# Designing a minibinder for a Xanthomonas citri SinR family protein

The target is a SinR family protein from Xanthomonas citri.

Target sequence: MSGFIVSYDLHAQGQNYPCITGKLKELGAWHMQQSVWLVQSDLTATQLRDHLIGCLASNDKLFVAKMTSAAWKTMGQEADKWIKSIIT

Starting binder sequence: QSKRKLLIITGLDNDGKPFRFTVSAGKVKRDGKLPLSPKIEAKLIALVKEYEALGKATPEMNKEAWDIADEIAAEHFLKNPPKLQVDFVEQ

Predicted structure:
Amino acid sequence: MSGFIVSYDLHAQGQNYPCITGKLKELGAWHMQQSVWLVQSDLTATQLRDHLIGCLASNDKLFVAKMTSAAWKTMGQEADKWIKSIIT
Amino acid sequence: QSKRKLLIITGLDNDGKPFRFTVSAGKVKRDGKLPLSPKIEAKLIALVKEYEALGKATPEMNKEAWDIADEIAAEHFLKNPPKLQVDFVEQ
Repeated sequence: MSGFIVSYDLHAQGQNYPCITGKLKELGAWHMQQSVWLVQSDLTATQLRDHLIGCLASNDKLFVAKMTSAAWKTMGQEADKWIKSIIT
Repeated sequence: QSKRKLLIITGLDNDGKPFRFTVSAGKVKRDGKLPLSPKIEAKLIALVKEYEALGKATPEMNKEAWDIADEIAAEHFLKNPPKLQVDFVEQ
């Protein structure tokens, strides 16, 4: 099980937001910032991207990265617990 | 004994001014001019009671808090993007 950071830029209004946020919710992801989520998964980064990319239009952006180290400022204490739990 | 639990929702109103709702102990503290409907206030209080009782915030609670923040934005026709943020905090 690996920890991932998922970030997106959605440019079109409509079905893209409920589609991608719904899939992230089904994965048990932590919604950390407006367009940034943390995910624990047995998938590879490529597989996780492929799972999410179907929600996106051609001008939308998606970034998926496995986390091995992280540092942050002021994320709220519950998010701090989540970040720490998925890095180790 | 146990740490105080807070839910904090922030954003920008249509004049570009910050608003802040701090939810704890059955109450909502409001900073800024954005009003809060009784329906949404009740949802926030109920969610924080769940957080207080469990002692931690689950991904499901966090998703619900973000859904409520979106509901606040929709109810007040906040401009896109409203710069919303949701934080579960211990003190």

All structures and binding outcomes described here come from computational prediction, not from measurement.

## Round 1: Leu84Glu

What happens when the binder's loop residue Leu84 becomes glutamate?

Prediction: The swap is expected to reduce affinity sharply. Leu84 only grazes the target's Gln34, yet with glutamate the binder has no reliable placement. A charge may suit this loop poorly, though so light a contact does not explain the loss. The starting design remains the parent sequence, the best so far.

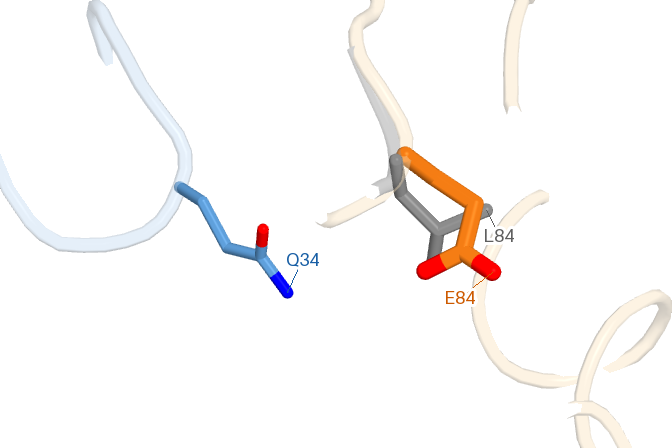
Leu84Glu on the parent's pose near target Gln34, with the old side chain gray, the new one orange and the target blue. In every panel, a dashed line is a polar contact in that particular model; some don't hold up in repeat predictions, and the text doesn't count them.

## Round 2: Pro59Ala and Phe88Leu

How does the binder fare with smaller side chains at Pro59, in helix 2, and Phe88, in strand 4?

Prediction: Binding is predicted to weaken greatly, with no dependable pose. In the parent sequence, Pro59 rests against target Trp30 and Trp82. Phe88 packs against target Glu78 and forms backbone hydrogen bonds with Gln77 and Glu78. Losing either ring could loosen the fit, and both swaps are dropped.

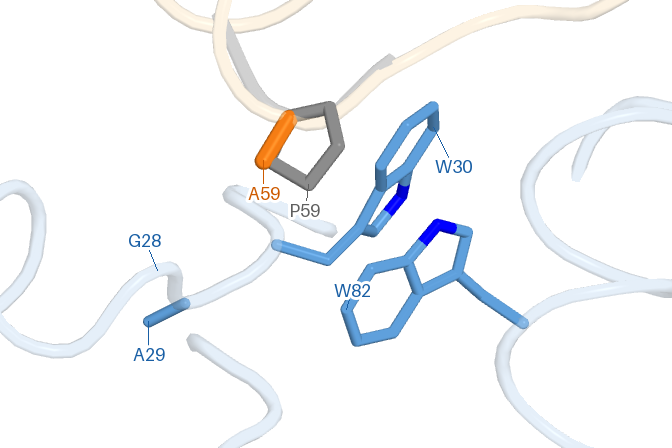
Pro59Ala on the parent's pose, beside target Gly28, Ala29, Trp30 and Trp82.

## Round 3: Lys63Ala and Phe88His

What if Lys63 in the binder's helix 2 becomes alanine while Phe88 becomes histidine?

Prediction: This pair is predicted to be strongly deleterious, and the complex cannot be modelled with confidence. Alanine lacks the long chain that Lys63 lays against target Lys25. Histidine keeps a ring at position 88, but a smaller, more polar one. Either could be responsible, and neither is kept.

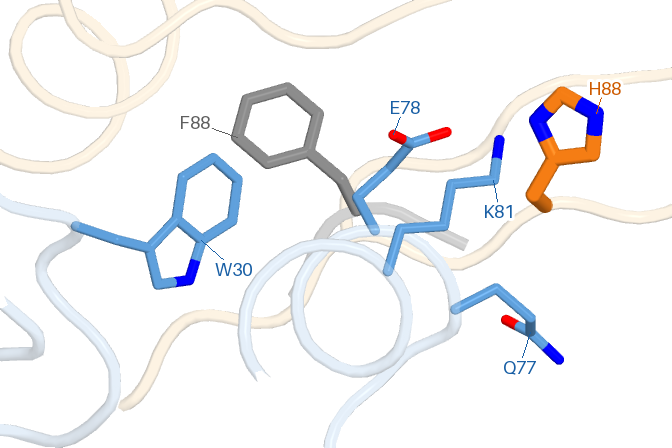
Phe88His on the parent's pose, near target Trp30, Gln77, Glu78 and Lys81.

## Round 4: Phe88Leu and Glu90Met

What comes of placing leucine and methionine in the binder's strand 4?

Prediction: A large drop in affinity is expected, and no clear pose emerges. Glu90 sits near the target's like-charged Glu78, but it also contacts Gln77 and forms a salt bridge with Lys81, which methionine cannot do. Phe88 is a common factor in rounds 2 to 4, suggesting that its ring matters, although it never changes alone. The parent sequence stays.

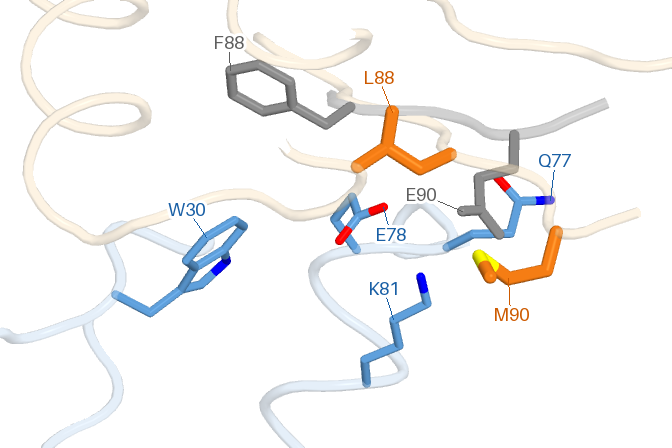
Phe88Leu and Glu90Met on the parent's pose, with target Trp30, Gln77, Glu78 and Lys81.

## Round 5: Asp70Ser

What does serine do in place of Asp70 in the binder's helix 2?

Prediction: Serine is predicted to weaken binding severely, leaving the pose uncertain. Asp70 makes only faint contact with target Tyr17, which says little about the size of the effect. Perhaps the shorter, neutral serine is a poorer partner for the tyrosine hydroxyl. Aspartate is retained.

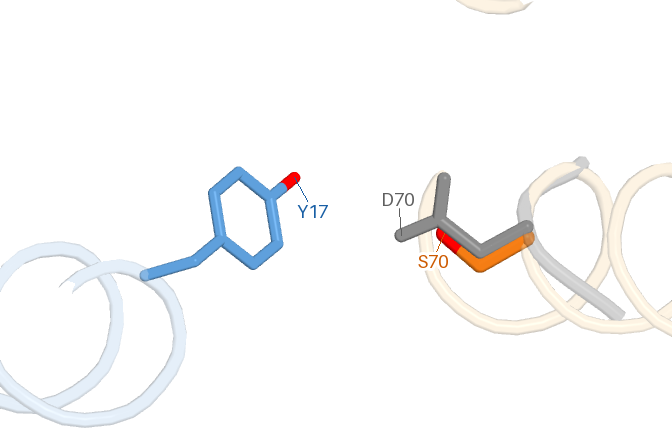
Asp70Ser on the parent's pose, next to target Tyr17.

## Round 6: Met61Ser

What does serine do in place of Met61, in the same binder helix?

Prediction: This swap is expected to enhance affinity. Neither methionine nor serine touches the target consistently, but nearby binder Pro59 gains packing against target Gly28. The effect is presumably indirect, perhaps a shift in how helix 2 sits. Ser61 joins the parent sequence.

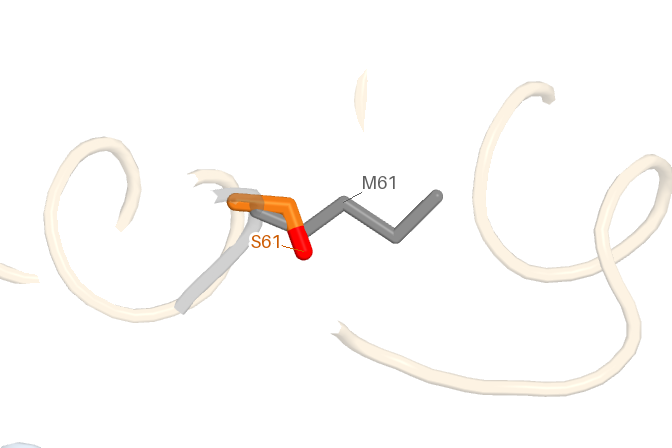
Met61Ser, with no target residue close enough to be drawn.

## Round 7: Lys63Trp and Phe77Ala

How does tryptophan at binder position 63 combine with alanine at loop position 77?

Prediction: Together they are predicted to be highly deleterious, with no trustworthy pose. Lys63 now lies against target Thr21, Lys25 and Trp37, while binder Phe77 has no lasting target contact. Removing the phenylalanine might disturb the binder's own fold, but its effect cannot be separated from the tryptophan's. The pair is discarded.

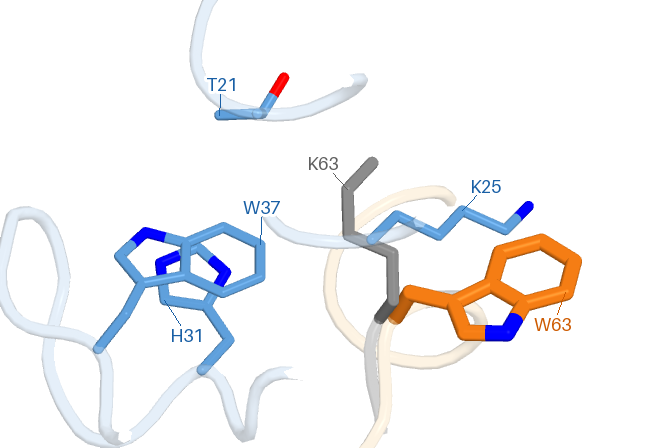
Lys63Trp on the parent's pose, among target Thr21, Lys25, His31 and Trp37.

## Round 8: Asn62Met and Asn80Leu

What follows when two binder asparagines, one in helix 2 and one in a loop, become hydrophobic?

Prediction: Affinity is expected to fall steeply, and the binder finds no convincing position. Asn62 packs against target Trp30 and hydrogen bonds to the backbone of His31, a bond methionine is ill equipped to replace. Asn80 has no steady partner on the target, so position 62 is the likelier, though unproven, cause. Both asparagines stay.

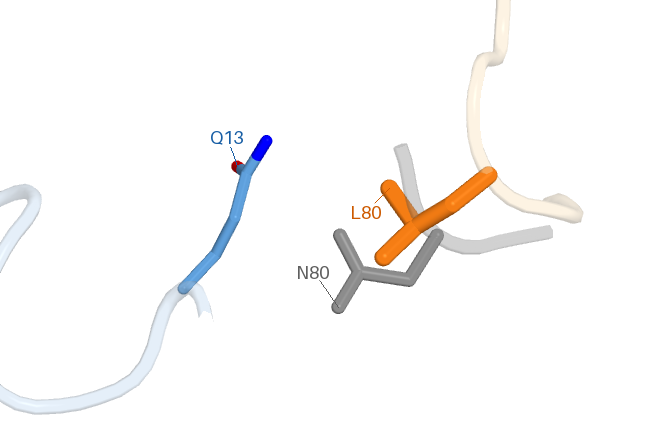
Asn80Leu on the parent's pose, near target Gln13.

## Round 9: Lys63Trp and Asp70Asn

What if the binder's Lys63Trp is paired with an amide at position 70?

Prediction: The pair is predicted to weaken binding greatly and yields no reliable complex. In this parent sequence, Asp70 packs against target Tyr17 and hydrogen bonds to it. Asparagine has a similar shape but no charge, making it a weaker acceptor. Together with round 5, this suggests that the carboxylate matters, although the tryptophan clouds the comparison. Neither swap carries forward.

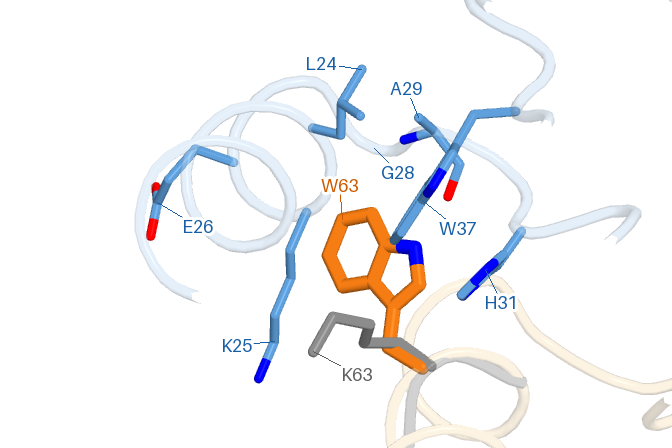
Lys63Trp on the parent's pose, with target residues including Lys25, His31 and Trp37.

## Round 10: Lys83Tyr and Leu84Gln

How does the binder respond to two neighboring swaps in the loop before strand 4?

Prediction: A large reduction in affinity is expected. Tyr83 only brushes target Gln34, as the lysine does, while Gln84 loses the backbone hydrogen bond that Leu84 now makes to that residue. Binder Asp87 gains contact with target Gly76, but Gln85 loses its bond to the backbone of target Met32. Binder Ala57 and Pro59 also come away from target Trp30 and Gly28, respectively. The loop may help position the wider interface, and it is left unchanged.

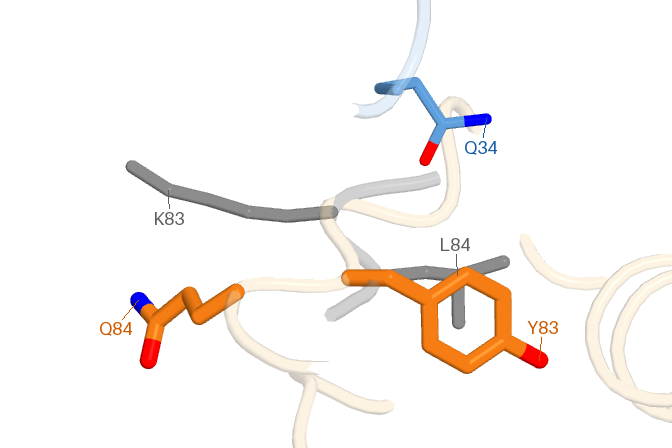
Lys83Tyr and Leu84Gln near target Gln34, with the old binder laid onto the new pose.

## Round 11: Gly26Ser and Lys63Trp

What if Lys63Trp comes with serine in place of the binder's loop residue Gly26?

Prediction: The combination is predicted to strengthen binding. Like the lysine, Trp63 packs against target Lys25 and Trp37. It gives up Thr21 but adds Gly28 and a hydrogen bond to the backbone of Ala29, plausibly because the indole offers both a broad face and an NH donor. Binder Asp67 gains a salt bridge with target Lys25 and binder Asp87 meets target Gly76, while Pro59 leaves Gly28.

Binder position 26 has no steady target contact before or after. Given rounds 7 and 9, the tryptophan's value seems to depend on the accompanying swap, and neither change earns sole credit. Both enter the parent sequence.

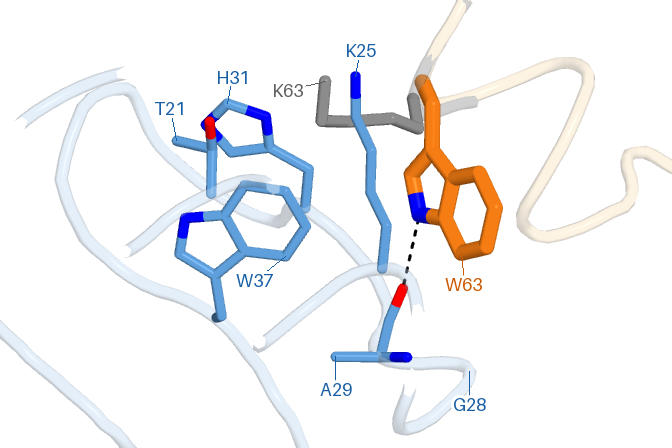
Lys63Trp among target Thr21, Lys25, Gly28, Ala29, His31 and Trp37.

## Round 12: Phe21Tyr and Leu54Lys

What is the effect of more polar residues in the binder's strand 2 and helix 1?

Prediction: These swaps are predicted to be beneficial. Neither position holds a steady target contact in either design, and binder Glu90 actually loses its salt bridge with target Lys81. The contacts do not account for the gain, but that bridge appears dispensable here. Both swaps are carried forward.

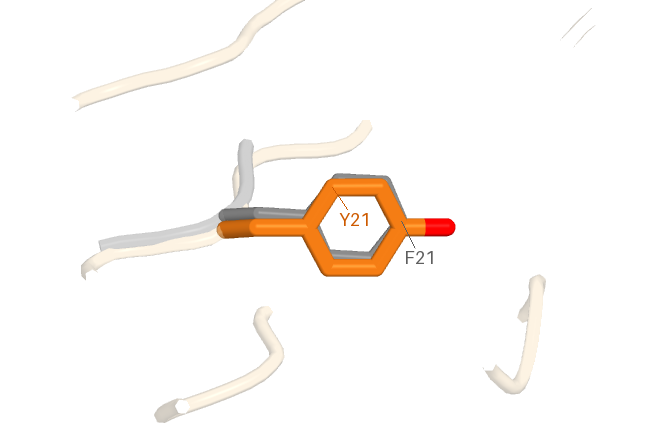
Phe21Tyr, with no target residue near enough to be shown.

## Round 13: Tyr51His and Pro82Gln

What happens with histidine at position 51 in the binder's helix 1 and glutamine at loop position 82?

Prediction: Binding is predicted to weaken substantially. Tyr51 packs against target Glu78 and hydrogen bonds to it, whereas the shorter histidine hardly reaches it. Position 82 skims target Gln34 either way. Binder Pro59 gains packing on target Trp30 as Ala57 loses it, Asn62 stops packing on target His31, and Asp70 loses its bond to target Tyr17. Lost reach at position 51 is a plausible cause, though removing the proline may contribute. The parent sequence stands.

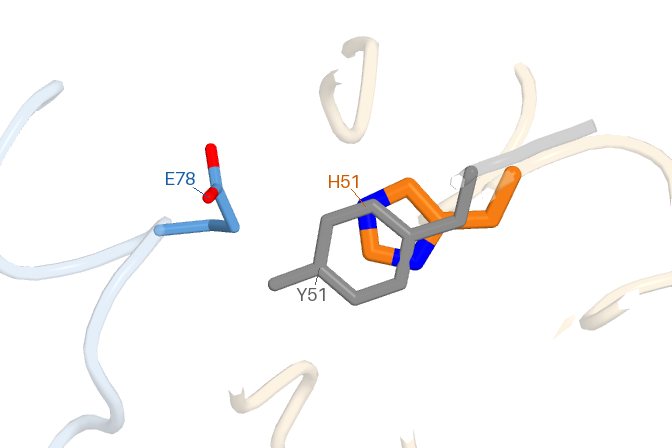
Tyr51His beside target Glu78.

## Round 14: Ser2Lys and Glu60Gln

What if the binder gains a positive charge near its N-terminus and loses a negative one in helix 2?

Prediction: The pair is expected to reduce affinity greatly, with no credible pose. Neither Ser2 nor Glu60 regularly touches the target, so the contacts offer no explanation. Both swaps are set aside.

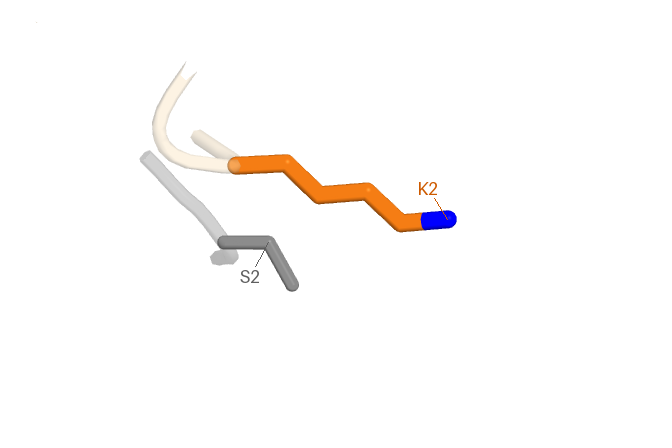
Ser2Lys on the parent's pose, with no target residue within drawing range.

## Round 15: Ala57Leu and Trp66Gln

What comes of enlarging the binder's loop residue Ala57 while shrinking Trp66 in helix 2?

Prediction: The outcome is predicted to be severely deleterious, and the binder's placement becomes uncertain. Ala57 nestles against target Trp30 and Glu78, bonding to the latter through its backbone, so leucine may be too bulky. Trp66 covers target His31, Gln33 and Gln34 and hydrogen bonds to the His31 backbone. Glutamine could donate such a bond but offers far less surface. Neither swap is adopted.

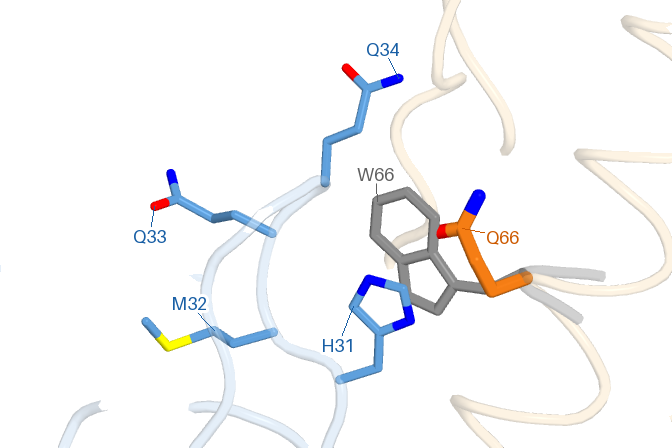
Trp66Gln on the parent's pose, near target His31, Met32, Gln33 and Gln34.

## Round 16: Pro59Ser and Glu90Gln

How do neutral polar residues fare in place of the binder's Pro59 and Glu90?

Prediction: Affinity is expected to drop markedly. Ser59 trades packing on target Trp82 for a hydrogen bond to the backbone of Gly28. Gln90 keeps the backbone bond to target Gln77 and removes the like charge near Glu78, while binder Gln85 loses its bond to target Met32. The apparent gains may not repay the lost packing and hydrogen bond. Both swaps are rejected.

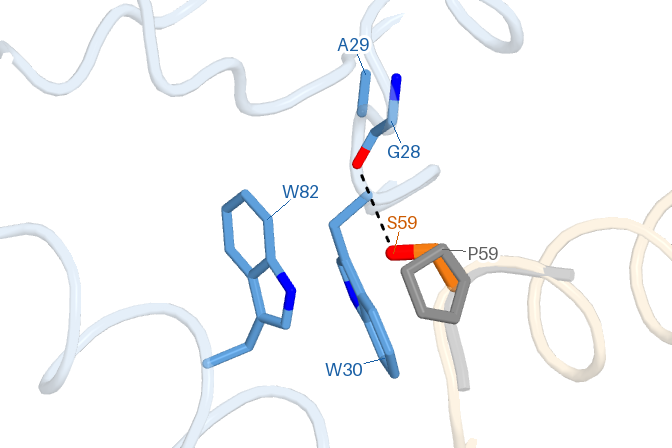
Pro59Ser among target Gly28, Ala29, Trp30 and Trp82.

## What the predictions favor

The best design is the one from round 12, carrying Phe21Tyr, Gly26Ser, Leu54Lys, Met61Ser and Lys63Trp. It has a confidently modelled interface and is predicted to bind far more strongly than the starting design.

Final binder sequence: QSKRKLLIITGLDNDGKPFRYTVSASKVKRDGKLPLSPKIEAKLIALVKEYEAKGKATPESNWEAWDIADEIAAEHFLKNPPKLQVDFVEQ

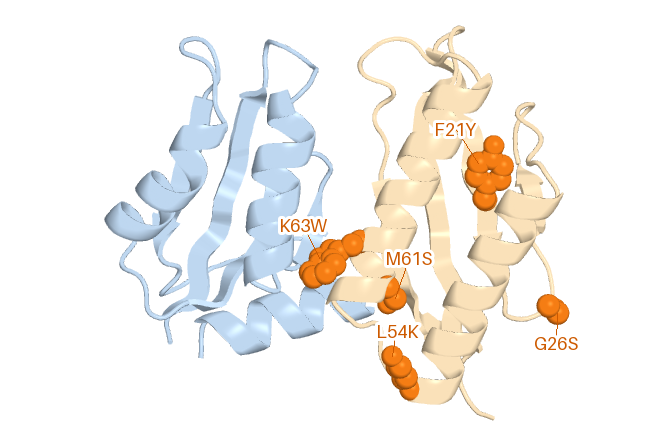
The final complex, with the target pale blue, the binder pale orange and the changed side chains as orange spheres.

Around the target's strand from Trp30 to Gln33, the predictions favor side chains that bond to backbone atoms, often while packing closely. Binder Asn62 and Trp66 bond to His31, Gln85 to Met32, and Trp63, adopted alongside Ser26, to neighboring Ala29. Compact Ala57 and Pro59 fit against target Trp30 and Trp82, and acidic Asp67 and Asp70 meet target Lys25 and Tyr17. At target Gln77 and Glu78, the favored arrangement combines the long hydrogen-bonding reach of binder Tyr51, the ring of Phe88, and backbone bonds from positions 57, 88 and 90.

The predictions argue against shrinking the interface aromatics, replacing Pro59 or Asn62, neutralizing Asp70, or making Leu84 polar, though only Leu84Glu and Asp70Ser isolate a loss to one swap. Positions away from the target also count: Ser61, and Tyr21 with Lys54, are favored without any steady contact of their own.